The surface that the binder covered was built mostly from helices, with short strands and loops alongside. It offered a pair of arginines, a nearby glutamate, a patch of hydrophobic side chains and several polar groups available for hydrogen bonding. It belonged to the CggR N-terminal DNA binding domain-containing protein of a Thermoplasmatota archaeon.

The target sequence, possibly one domain of that protein, was: MVKHSLTEELRSEMELLDRTVDILTAIKKDQPIGINTLSERLEIESHKVRYSLRLLEKESIIEPTAKGAMITDKHEKFEKELIEELREMENNLEKMITALSE

The binder, an 88-residue minibinder, began as: PSLLGLVAGMIAAFFYDKEYGIDELVEDAEEVKEKIPSASEEEKAEAAELLKAAHEKIIEEAEESGEELSELEDQMLWALERFLDEIQ

All structures and outcomes here were computed, and none was checked by experiment. Each candidate was made from the parent sequence, the best design up to that point, and compared with it. The starting design had no reliable predicted placement on the target.

The first candidate combined Glu81Ile and Arg82Lys in the binder's fourth helix, and it underperformed in silico. It traded an acid for a hydrophobic side chain and one base for another. Neither design could be placed with confidence, so contacts could not explain the difference.

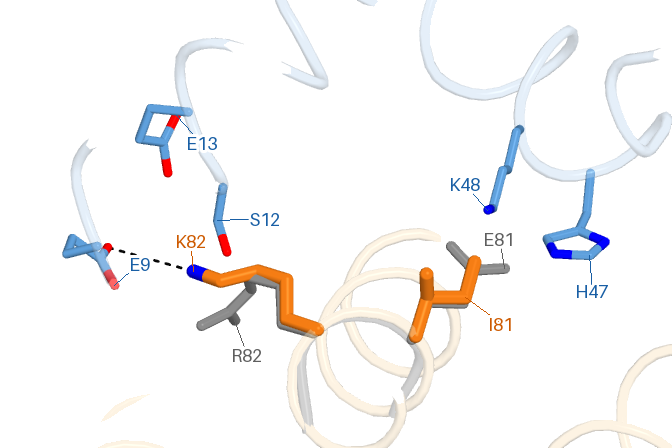
Glu81Ile and Arg82Lys, with the old binder overlaid on the new pose, showing old side chains in gray, new ones in orange and target Glu9, Ser12, Glu13, His47 and Lys48 in blue. Throughout, dashed lines are the polar contacts of just the one model drawn; some don't hold up in repeat predictions, and the text doesn't count them.

Asp23Ser in the second helix, paired with Glu81Asp in the fourth, was disfavored by the calculation. One acid was removed and another shortened, but the placement remained too uncertain to interpret either change.

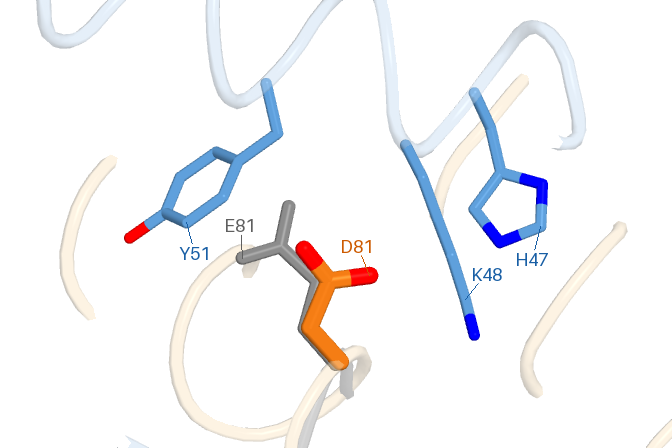
Glu81Asp near target His47, Lys48 and Tyr51, with the old binder overlaid on the new pose.

With Asp74Gln alone, in the fourth helix, the modelled interaction got much stronger. The binder now took up a defined position, where Gln74 rested against target Ile35 and hydrogen-bonded to target Asn36, Ser46 and Arg50. Glutamine reaches one carbon farther than aspartate, and its amide can both donate and accept hydrogen bonds, which probably let it join these partners. This candidate became the parent sequence.

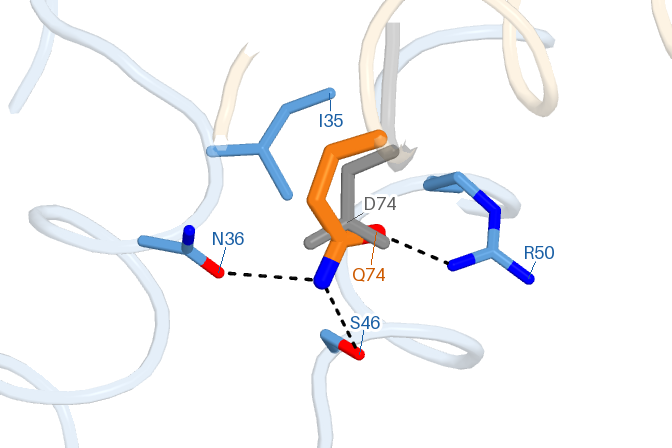
Asp74Gln with target Ile35, Asn36, Ser46 and Arg50.

Glu81Leu, two turns along the same helix, was predicted to impair binding severely. Glu81 had lain against target Arg50 and Arg54 and formed salt bridges with both, whereas the leucine variant had no dependable placement. The arginine pair seemed to need a negative charge, which a hydrophobic side chain could not supply.

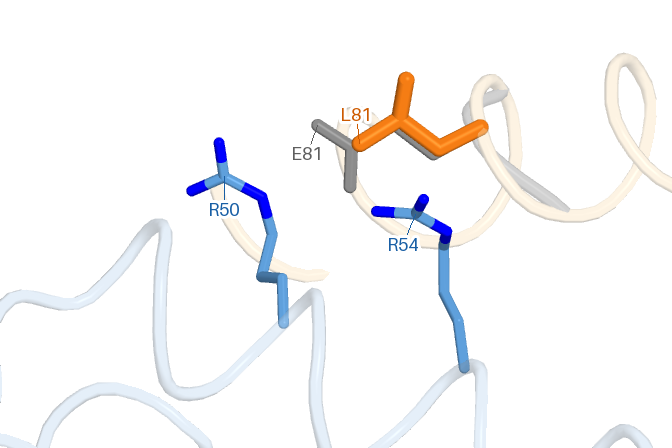
Glu81Leu overlaid on the parent's pose, with target Arg50 and Arg54.

Next door, Arg82Glu made the modelled interaction much weaker. Arg82 had leaned on target Arg54 and Glu57. The new glutamate still touched Arg54 but brought its negative charge close to Glu57, making repulsion the likely cause. Adjacent binder positions could thus face quite different electrostatic surroundings.

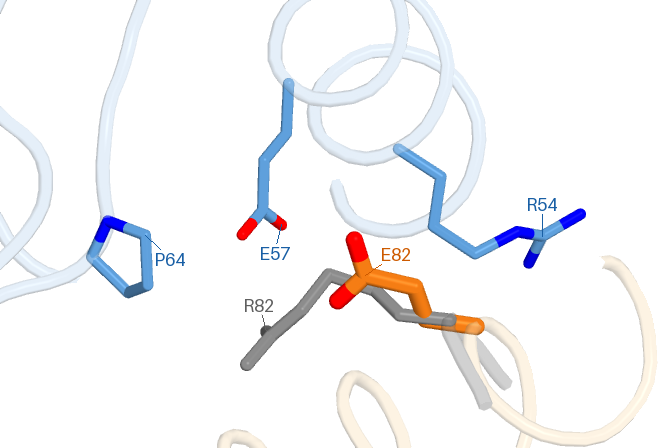
Arg82Glu with target Arg54, Glu57 and Pro64.

A candidate carrying Glu71Thr and Arg82His, both in the fourth helix, underperformed badly in silico. Glu71 had nestled against target Gly34 and Ile35 and hydrogen-bonded to the backbone of Ile35 and Asn36, while Arg82 had met target Arg54 and Glu57. With both replaced, the binder's position became uncertain, and either loss could have been responsible.

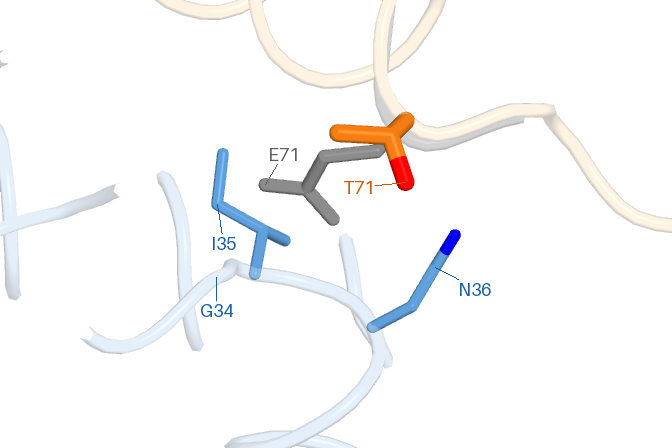
Glu71Thr overlaid on the parent's pose, with target Gly34, Ile35 and Asn36.

Asp23Glu and Gln75Met together were predicted to improve binding. In the second helix, Asp23 had only grazed target Ala66, and the longer glutamate settled against it. In the fourth, Met75 gave up glutamine's hydrogen bond to the backbone of target Thr65 for light contact with Ile35, Pro64 and Thr65. Binder Trp78 also gained contact with target Glu57. A closer fit may have been the reason, though neither substitution could be credited alone. Both entered the parent sequence.

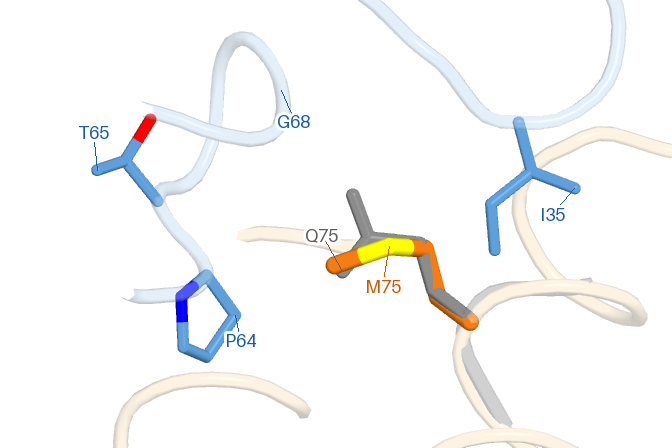
Gln75Met with target Ile35, Pro64, Thr65 and Gly68.

Combining Ala12Phe with the reversion Met75Gln weakened the modelled interaction. Position 12, in the first helix, had no lasting target contact with either side chain. Gln75 recovered its hydrogen bond to the target Thr65 backbone in place of methionine's light contacts, and binder Arg82 lost its packing against target Arg54. This fitted a preference for methionine, but an indirect effect of the bulky phenylalanine remained possible.

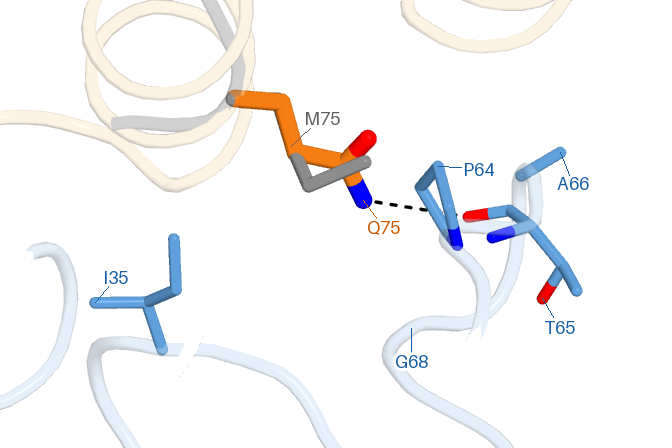
Met75Gln with target Ile35, Pro64, Thr65, Ala66 and Gly68.

The pair Glu23Pro and Glu71His was strongly disfavored by the calculation. Pro23 kept the contact with target Ala66. His71, however, merely brushed target Asn36, losing glutamate's packing and backbone hydrogen bonds. The contacts pointed to position 71, although proline might also have disturbed the second helix.

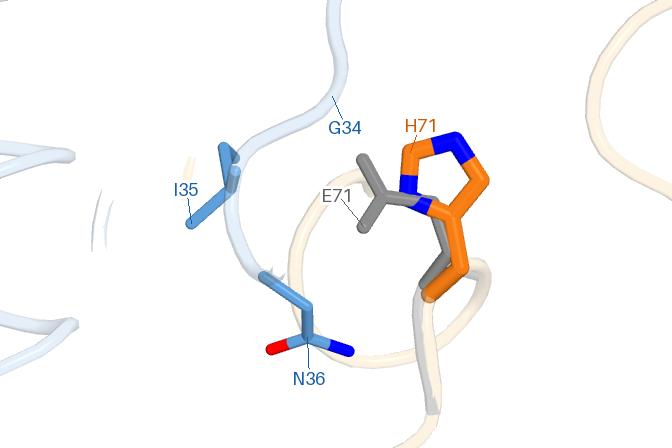
Glu71His with target Gly34, Ile35 and Asn36.

Ser70Ala, in the loop before the fourth helix, came with Gln74Phe, and the combination was predicted to be very harmful. Ser70 had only skimmed target Asn36, whereas Gln74 had made hydrogen bonds that a phenyl ring cannot reproduce. The binder lost its defined placement, more plausibly because of position 74.

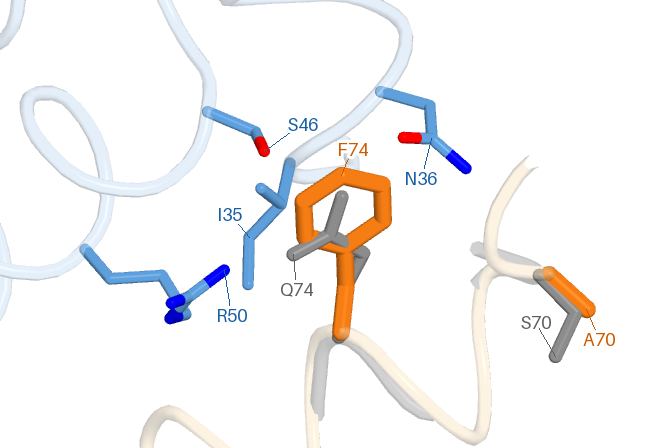
Gln74Phe and Ser70Ala overlaid on the parent's pose, with target Ile35, Asn36, Ser46 and Arg50.

On its own, Gln74Tyr underperformed by a wide margin in silico. Again no trustworthy placement emerged. Tyrosine's hydroxyl can form hydrogen bonds, but its large, rigid ring probably could not fit where the amide had linked target Asn36, Ser46 and Arg50.

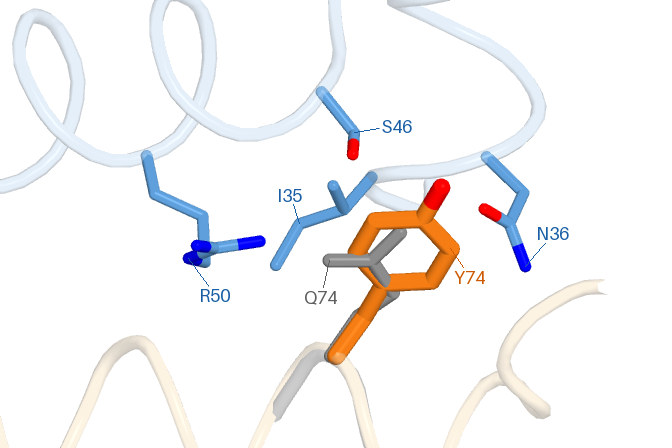
Gln74Tyr overlaid on the parent's pose, with target Ile35, Asn36, Ser46 and Arg50.

When Glu23His accompanied Glu71Thr, the modelled interaction got far weaker. The glutamates had engaged target Ala66 and the stretch from Gly34 to Asn36, respectively, and without them the binder could not be placed reliably. Threonine, short and uncharged, may have been unable to reach the target backbone, though it was never tested alone.

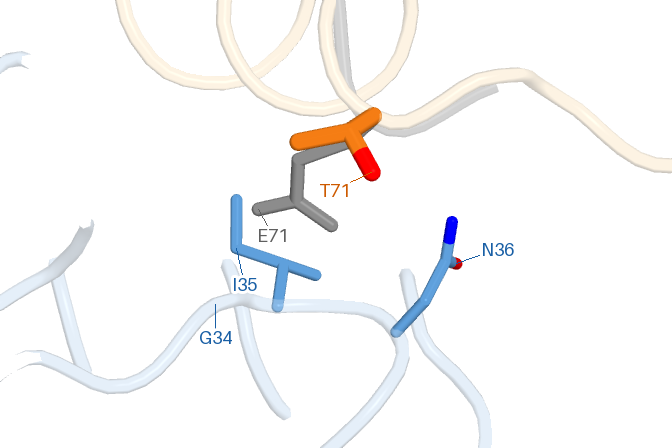
Glu71Thr overlaid on the parent's pose, with target Gly34, Ile35 and Asn36.

Leu69Val, in the loop before the fourth helix, was predicted to be harmless but brought no clear gain. Both residues hydrogen-bonded to target Asn36 through their own backbone, which probably explained why the side chain mattered little. The parent sequence kept leucine.

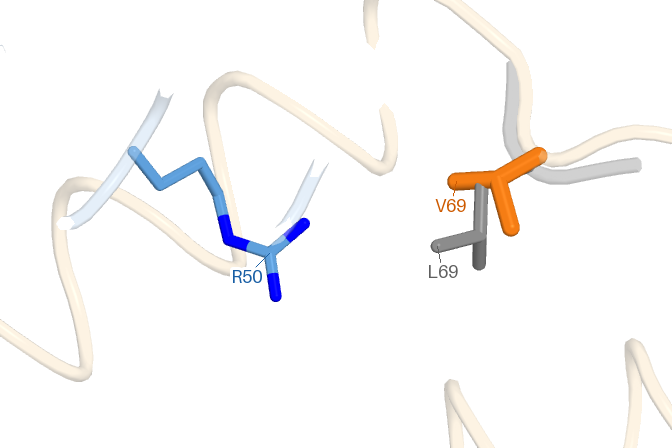
Leu69Val with target Arg50.

With Ile22Pro and Glu30Arg, both in the second helix, the next candidate outperformed the parent sequence in silico. Proline sat against target Ala66 as isoleucine had, and position 30 made no persistent target contact before or after. Elsewhere, binder Trp78 shifted its packing from target Glu57 to Arg54, and binder Arg82 ceased to rest on Arg54. These contacts did not clearly explain the gain or assign it to one substitution. Both were carried forward.

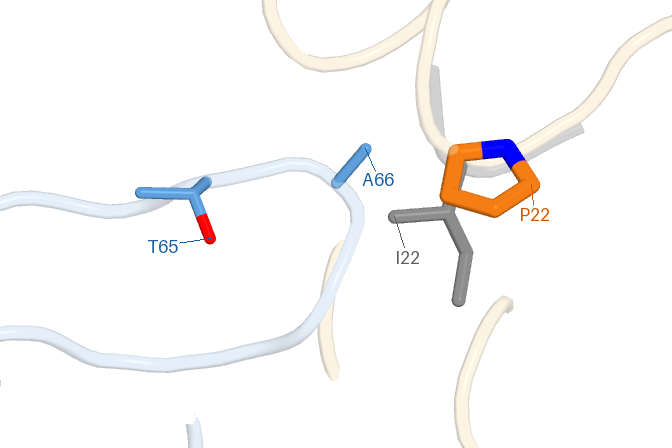
Ile22Pro with target Thr65 and Ala66.

Glu71Arg with Arg82Lys was predicted to impair binding greatly. In the parent sequence, Glu71 had held the backbone of target Ile35 and Asn36, and Arg82 had formed a salt bridge with target Glu57; the candidate had no settled position. Lysine preserved the positive charge at 82, so suspicion fell more on the charge reversal at 71, since arginine cannot accept hydrogen bonds from backbone NH groups as a carboxylate does.

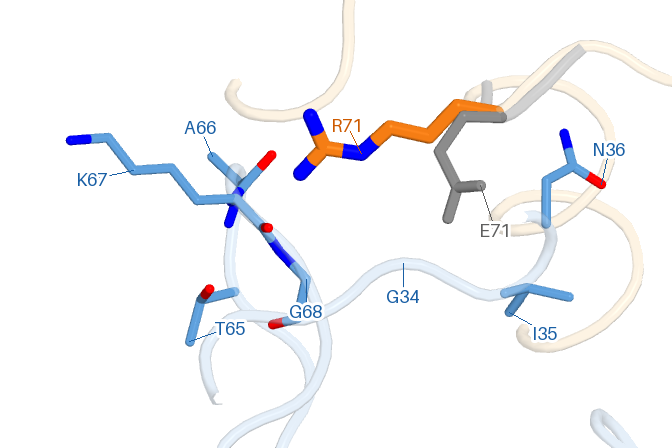
Glu71Arg overlaid on the parent's pose, with target Gly34 to Asn36 and Thr65 to Gly68.

Ser2Gly, in the loop at the binder's amino terminus, left the modelled interaction essentially unchanged. Neither residue made sustained contact with the target, and the substitution was not kept.

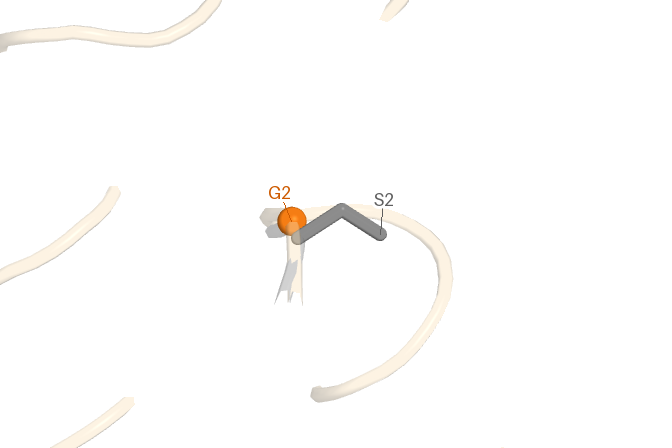
Ser2Gly, with no target residue near enough to be drawn.

The best design overall was the candidate that added Ile22Pro and Glu30Arg to Asp74Gln, Asp23Glu and Gln75Met. It far outperformed the starting design in silico and had a confidently predicted interface.

Its sequence was: PSLLGLVAGMIAAFFYDKEYGPEELVEDAREVKEKIPSASEEEKAEAAELLKAAHEKIIEEAEESGEELSELEQMMLWALERFLDEIQ

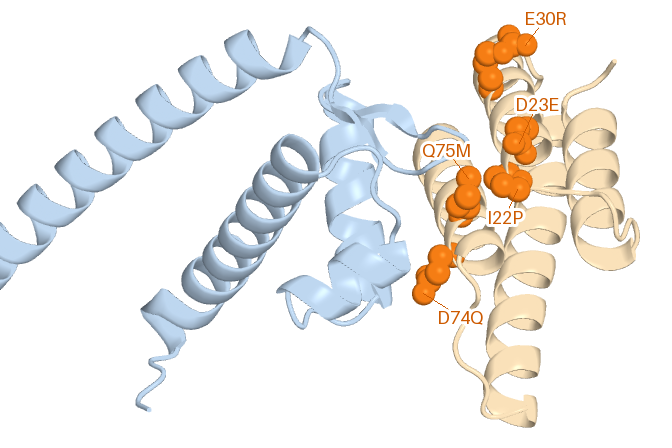
The whole final complex, with the target in pale blue, the binder in pale orange and side chains that differ from the start as orange spheres.

The predictions favored a binder whose fourth helix carried most of the interface. Single substitutions gave the clearest guidance: glutamine at 74 to link target Asn36, Ser46 and Arg50, glutamate at 81 to pair with target Arg50 and Arg54, and arginine over an acid at 82, beside target Glu57. Glutamate at 71, bonded to the backbone of target Ile35 and Asn36, also appeared important, although every replacement came with a second substitution.

Other positions contributed in the final model but were never varied. The large aromatic Trp78 lay against target Ile35, Arg50, Leu53, Arg54, Ile62 and Pro64 and hydrogen-bonded to Glu57. Binder Asp85 and Lys33 formed salt bridges with target Arg54 and Glu57, respectively, and binder Val26 covered target Thr65. Around this core, the favored design set Pro22 and Glu23 against target Ala66 and bonded to target Asn36 through the backbone of Leu69.

The calculations argued against aspartate or aromatic rings at 74, a hydrophobic residue at 81, a negative charge at 82 and, less certainly, threonine, histidine or arginine at 71. They favored polar side chains matched in reach and charge to their target partners, arranged around the central tryptophan.